Shaping a minibinder against a DUF507 domain-containing protein

The starting design is a minibinder of 65 residues, built around three helices, and the prediction cannot place it on its target with confidence. That target is a largely helical DUF507 domain-containing protein from Candidatus Schekmanbacteria, or possibly one domain of it. All the structures and binding effects described here are computed, not measured.

Target sequence: MKTQKQMVDFLAKTIVTELVKRRKVILKTEESKLIENIADILLKDLHLEEEINSQVREILKEHSQKLNNANVDYNRMFNLIKKKIMEEKGLEV

Starting binder sequence: MSRLLRLARRAVRFLANNGGVDEEEADRLFREVAVEIYRAARERGFVGLPPDVVEFYLEELERER

This is the structural model for those sequences.
Amino acid sequence: MKTQKQMVDFLAKTIVTELVKRRKVILKTEESKLIENIADILLKDLHLEEEINSQVREILKEHSQKLNNANVDYNRMFNLIKKKIMEEKGLEV
Amino acid sequence: MSRLLRLARRAVRFLANNGGVDEEEADRLFREVAVEIYRAARERGFVGLPPDVVEFYLEELERER
């Protein structure tokens, strides 16, 4: 029942309401509209991260024999490649 | 850093950029909100948070004291 959509909706609402309540953000638009926009951004970022994860898995699978021959730690290489791709796309790591 | 924490940081920075708040203030706001996000997530049954994430949030709160 809890989905990625439900998670980003919860995050967007919680962040906006807390920052407005604490008077740290001055709203220029309707609060519900801002929450929807932020939820959309987060959902797109989440989908992009999942796409990058799949990309990294494919890269490592294509080179699996070389990595095994070099005795390379799969998890360490996965995280290094993922970090590099996320940085190239301007995503937070 | 957990997926939840990364998404929250991005949202706070988006708000800061669109609300005229610099990056240093955005990081401070993120830390204040992160504790509330964790507490609200627990109350609403988002039970997927690992114990190490819980301890991280509590330590961040105490460090900012």

The first step changes the binder's isoleucine 37 to valine, in helix 2, and predicted affinity rises. The binder now settles into a definite position, with Val37 just grazing the target's Phe10, Leu11, Thr14 and Ile15. Valine is a carbon shorter than isoleucine, which may let the helix sit more comfortably against this mostly nonpolar patch. This design becomes the current lead.

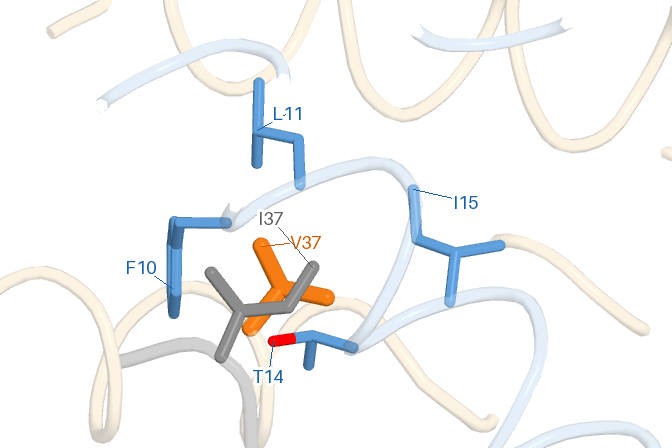
Isoleucine 37 to valine near the target's Phe10, Leu11, Thr14 and Ile15, with the old side chain gray, the new one orange and target residues blue. In every panel, a dashed line is a polar contact in that particular model; the text goes by what most predictions agree on, which may be fewer bonds.

Changing alanine 8 to tryptophan together with valine 37 to methionine is predicted to impair binding severely. Both original residues lightly touch the target's Ile15, Ala8 from binder helix 1, and the variant has no reliable placement. Larger side chains may crowd this spot, though the blame cannot be divided between them.

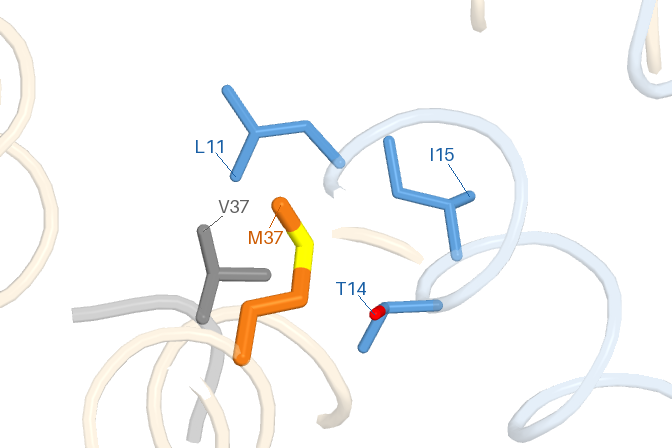
Valine 37 to methionine, with the target's Leu11, Thr14 and Ile15.

The next step pairs glutamate 32 to aspartate with valine 33 to lysine, both in helix 2, and underperforms by a wide margin in silico. In the current lead, Glu32 forms a salt bridge with the target's Lys24, while Val33 rests on its Glu18 and Leu19. The variant's position is uncertain. Aspartate shortens the reach of the negative charge and lysine brings a charge beside a leucine, so either could be responsible.

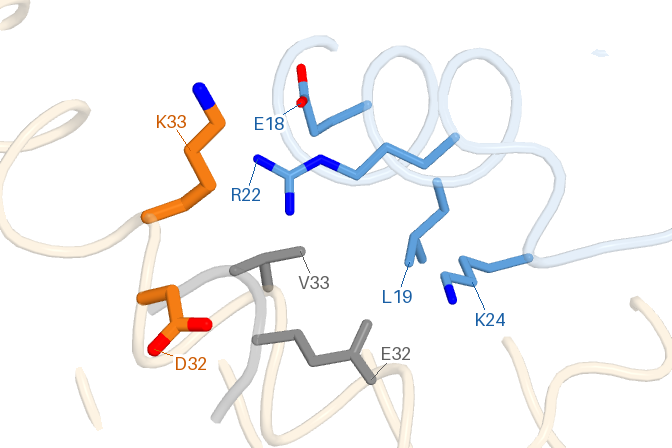
Glutamate 32 to aspartate and valine 33 to lysine, with the target's Glu18, Leu19, Arg22 and Lys24.

With alanine 8 changed to glutamate, the binder is predicted to bind far more weakly. The light contact with the target's Ile15 gives way to a complex that cannot be modelled confidently. A carboxylate is costly to remove from water, and an isoleucine offers nothing in return, which suggests that this position needs a nonpolar residue.

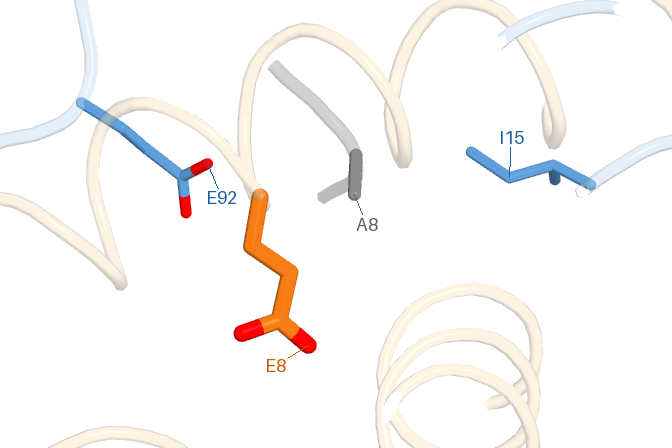
Alanine 8 to glutamate, laid onto the earlier design's pose, with the target's Ile15 and Glu92.

Substituting alanine 40 to phenylalanine and alanine 41 to methionine is computed to be strongly unfavorable. Both alanines in helix 2 lie against the target's Phe10, and without them no dependable arrangement emerges. Their methyl groups probably allow a close approach to the ring that this bulkier pair prevents.

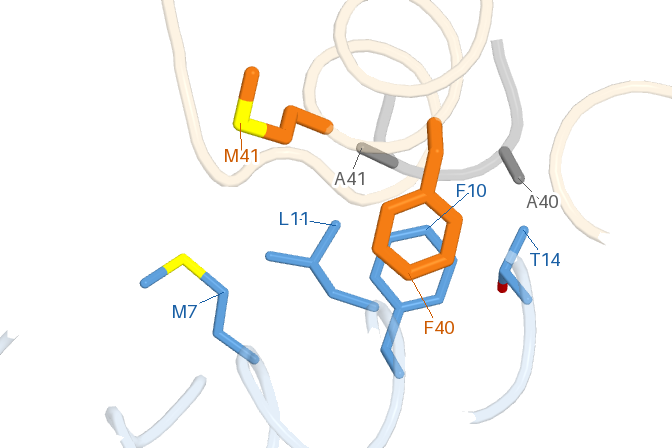
Alanine 40 to phenylalanine and alanine 41 to methionine, laid onto the earlier design's pose, with the target's Met7, Phe10, Leu11 and Thr14.

When alanine 40 goes to proline, predicted affinity falls. The contact with the target's Phe10 can no longer be assigned, because the binder's position becomes doubtful. Proline lacks the amide hydrogen needed for helical hydrogen bonding, so it may distort helix 2 where it meets the target.

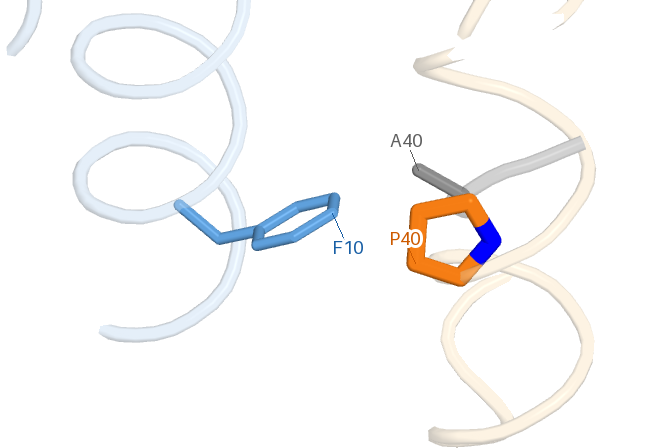
Alanine 40 to proline, with the target's Phe10.

Changing phenylalanine 14 to methionine, in helix 1, leaves predicted binding about the same. Both side chains lie on the target's Ile38 and Ile41, suggesting that a flexible nonpolar chain can stand in for the ring. Elsewhere, binder Val12 meets the target's Leu19, while binder Arg28 comes near the like-charged Lys24 of the target. The current lead keeps Phe14.

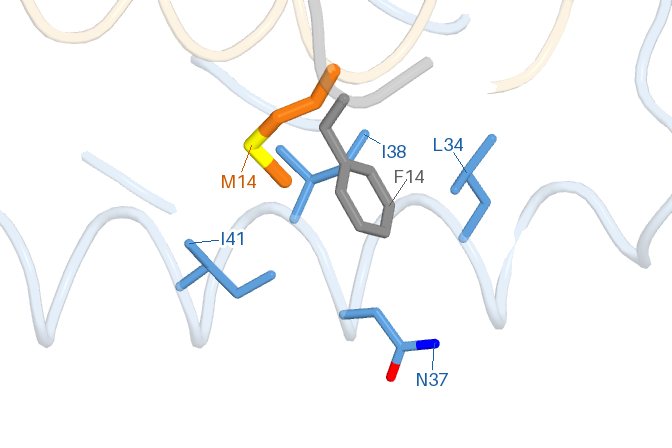
Phenylalanine 14 to methionine, with the target's Leu34, Asn37, Ile38 and Ile41.

A step from glutamate 32 to lysine is predicted to weaken binding greatly. The salt bridge partner of the target's Lys24 becomes a positive charge itself, and the binder loses its well-defined position. With the target's Arg22 also nearby, repulsion is a likely cause.

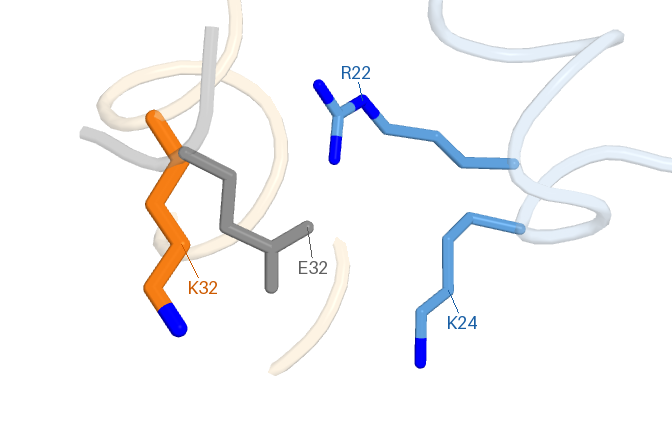
Glutamate 32 to lysine, with the target's Arg22 and Lys24.

Changing phenylalanine 56 to arginine, in helix 3, is predicted to improve binding. Neither residue touches the target consistently. Elsewhere, binder Val33 trades contact with the target's Glu18 for its Arg22, and binder Arg3 is no longer close to the like-charged Lys82 of the target. The effect seems indirect, and these contacts do not clearly explain it. Arg56 joins Val37 in the current lead.

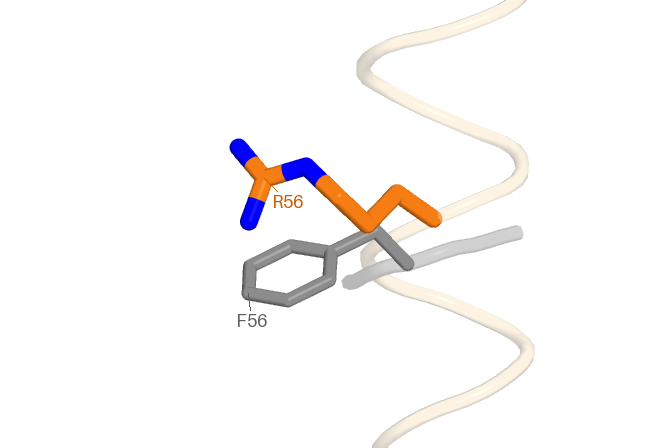
Phenylalanine 56 to arginine, with no target residue close enough to be drawn.

Predicted affinity drops sharply when phenylalanine 46 is changed to lysine. From the loop after helix 2, the binder's Phe46 nestles against the target's Lys2, Gln6, Met7 and Phe10. With lysine, the docking is unresolved. The substitution removes a broad nonpolar surface and brings a positive charge toward the target's Lys2, and both may hurt.

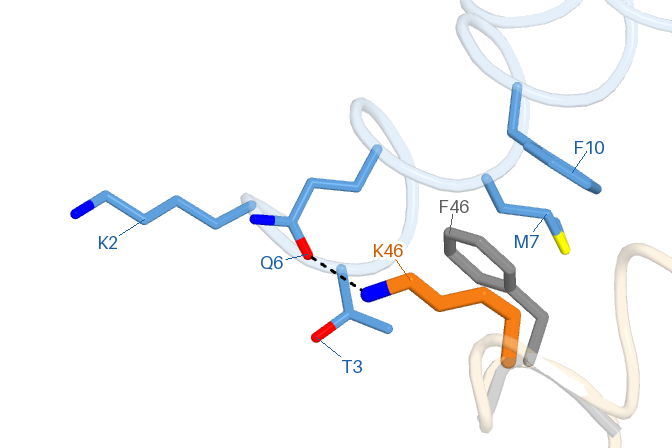
Phenylalanine 46 to lysine, with the target's Lys2, Thr3, Gln6, Met7 and Phe10.

Changing phenylalanine 46 to leucine is computed to be very unfavorable as well, and again leaves no trustworthy complex. Leucine is nonpolar and uncharged, so charge cannot account for both results at this position. The size and flat face of the ring, lying against the target's Met7 and Phe10, are more likely what matters.

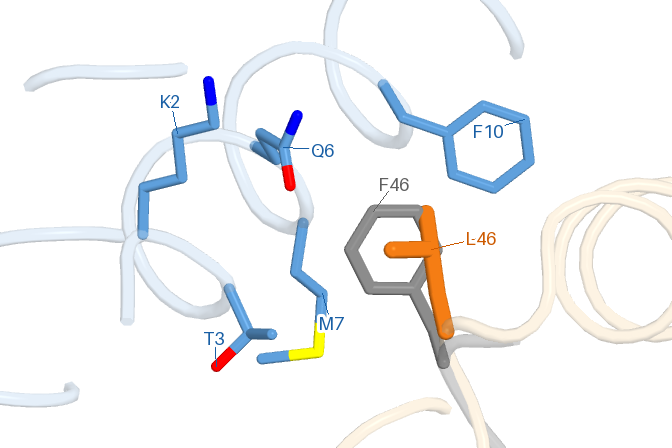
Phenylalanine 46 to leucine, with the target's Lys2, Thr3, Gln6, Met7 and Phe10.

Combining alanine 11 to glutamate with valine 33 to proline underperforms badly in silico. Ala11 in helix 1 had rested on the target's Leu42, and Val33 on its Leu19 and Arg22, but the variant cannot be placed securely. A charge against a leucine and a proline within a helix are both plausible liabilities, and this step does not separate them.

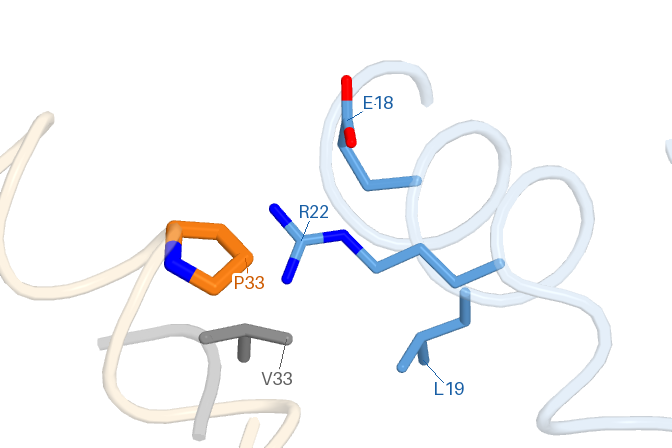
Valine 33 to proline, with the target's Glu18, Leu19 and Arg22.

With alanine 8 changed to valine and glutamate 25 to arginine, the binder is predicted to bind much more tightly. Where Ala8 only brushed the target's Leu11 and Ile15, Val8 packs properly against Ile15. Position 25, in helix 2, has no lasting target contact with either residue. Among other shifts, binder Glu36 gains a salt bridge to the target's Arg22 and binder Arg10 reaches its Ile41, while binder Leu4 and Ala41 leave the target's Met7 and Phe10, respectively. A modest nonpolar enlargement at position 8 may fill a gap, but neither substitution is tested alone, so the credit stays with the pair. Both enter the current lead.

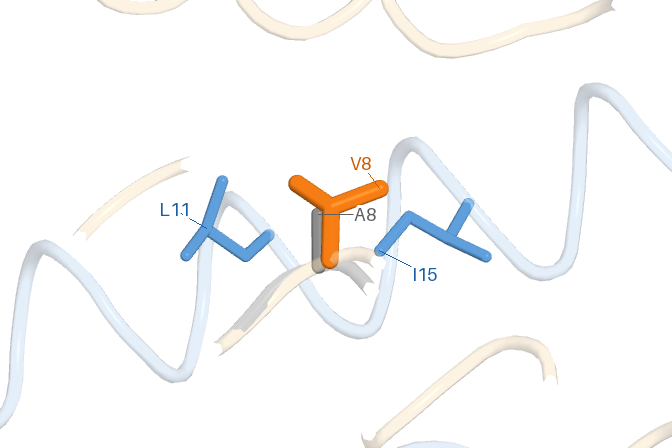
Alanine 8 to valine, with the target's Leu11 and Ile15.

Changing leucine 7 to isoleucine is predicted to impair binding heavily. Leu7, in helix 1, fits among the target's Leu11, Leu42, Asp45 and Leu46, whereas the isoleucine variant finds no convincing position. The two residues are isomers, so shape is the likely issue: isoleucine branches closer to the backbone and is also less favorable in a helix.

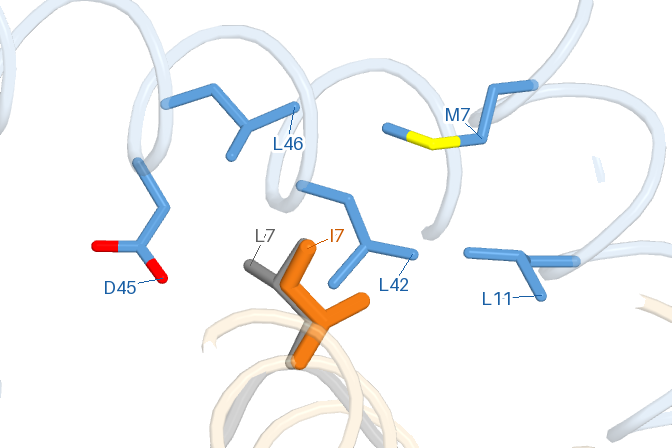
Leucine 7 to isoleucine, with the target's Met7, Leu11, Leu42, Asp45 and Leu46.

The substitution of arginine 44 to histidine, in helix 2, brings a large fall in predicted affinity. Both residues lie against the target's Phe10, but a backbone hydrogen bond to the target's Lys2 disappears, as does the contact between binder Val33 and the target's Arg22. The shorter, mostly neutral histidine may hold this end of the interface less well.

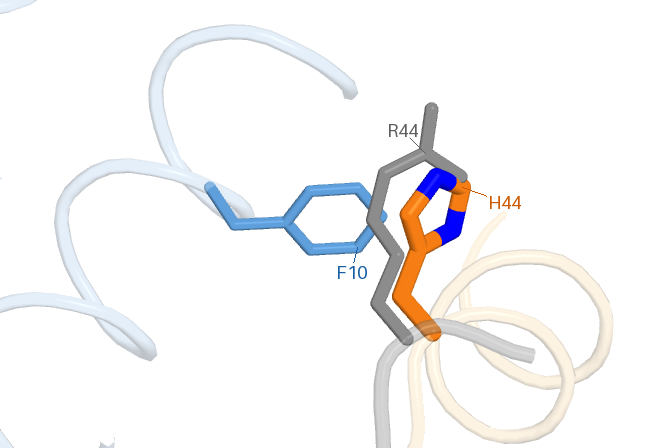
Arginine 44 to histidine, with the target's Phe10.

Changing leucine 15 to tyrosine, in helix 1, is predicted to make the binder bind more weakly. Leu15 contacts the target's Val16, Leu34 and Ile38; tyrosine keeps Leu34 but otherwise shifts to Leu19, Val25 and Leu27. Binder Arg3 gains a salt bridge to the target's Glu49, while binder Glu36 loses the one to its Arg22. The larger, polar-tipped ring seems to rearrange the interface, and new contacts need not mean a better fit.

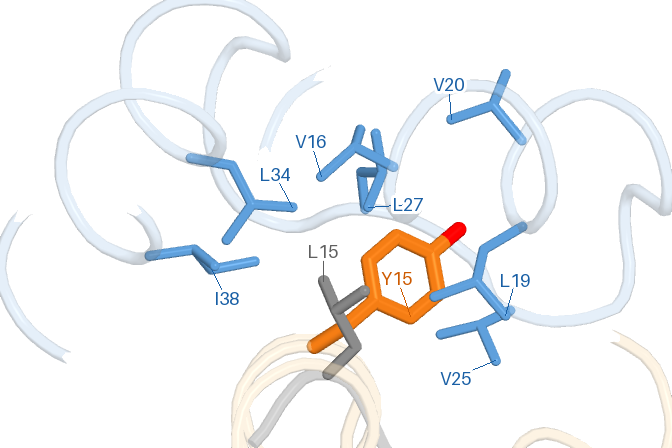
Leucine 15 to tyrosine, with the target's Val16, Leu19, Val25, Leu27, Leu34 and Ile38.

Pairing leucine 7 to phenylalanine with valine 37 to isoleucine is computed to be highly unfavorable. Phe7 retains the target's Leu42, Asp45 and Leu46 but loses Leu11, while Ile37 touches the target's Thr14 in addition to Ile15. Binder Arg10 and Ala11 both leave the target's Leu42, with Ala11 moving onto Ile15 and Ile38. Extra bulk may displace helix 1. Restoring Ile37 undoes an earlier gain, so the loss cannot be assigned to Phe7 alone.

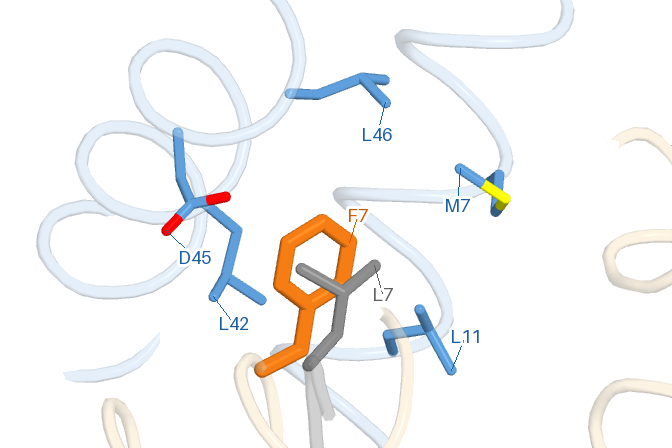
Leucine 7 to phenylalanine, with the target's Met7, Leu11, Leu42, Asp45 and Leu46.

Changing glycine 19 to aspartate, in the loop after helix 1, outperforms the current lead in silico. Glycine has no regular contact with the target, whereas aspartate forms a salt bridge to its Lys28, the likely source of the gain. Binder Glu32 also meets the target's Leu19, although some contacts lapse, including the salt bridge from binder Arg10 to the target's Asp45. Asp19 is kept.

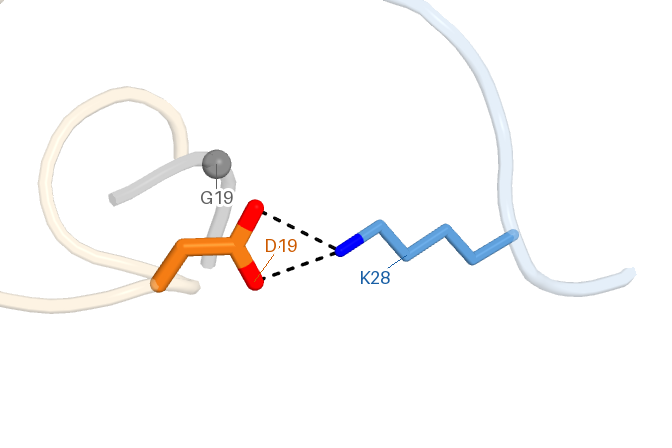
Glycine 19 to aspartate, with the old binder laid onto the new pose, beside the target's Lys28.

This is the best design overall, carrying Val8, Asp19, Arg25, Val37 and Arg56. It is predicted to bind far more tightly than the start, with a confidently modelled interface.

Final binder sequence: MSRLLRLVRRAVRFLANNDGVDEERADRLFREVAVEVYRAARERGFVGLPPDVVERYLEELERER

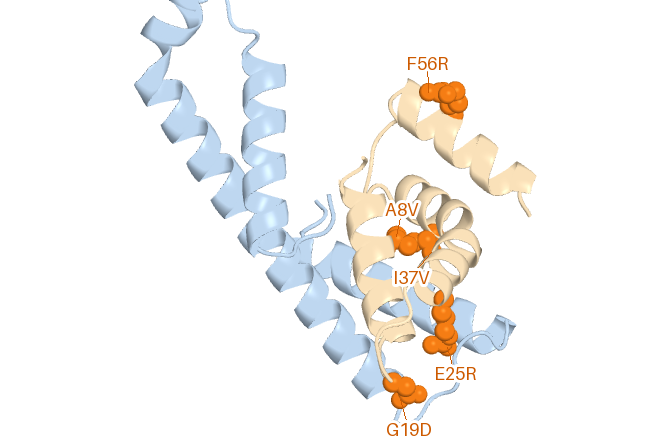
The whole final complex, with the target pale blue, the binder pale orange and the side chains that differ from the start as orange spheres.

The predictions favor a closely fitted nonpolar center. On binder helix 1, that means leucine at 7 against the target's Leu11, Leu42 and Leu46, alanine at 11 against Leu42, phenylalanine or methionine at 14 against Ile38 and Ile41, and leucine at 15 against Leu34 and Ile38. Valines at binder positions 8 and 37 meet the target's Ile15, and binder Val33 covers its Leu19. Around the target's Phe10, the favored binder residues are a small Ala40, a long Arg44 and an aromatic Phe46.

At the edges, the predictions favor complementary charge. In the final model, binder Asp19 pairs with the target's Lys28, and binder Glu32 and Glu36 with its Arg22. Binder Arg6 pairs with the target's Asp45 and Glu49, and Arg13 with its Glu92, though neither arginine is varied. Binder Arg25 now hydrogen bonds to the backbone of the target's Lys24.

The predictions argue against charged residues on the nonpolar patches, a positive charge at binder position 32, proline in helix 2 and large side chains where small ones already fit. Even conservative substitutions at binder Leu7 and Phe46 are computed to be costly, so shape appears to matter as much as hydrophobicity on this target.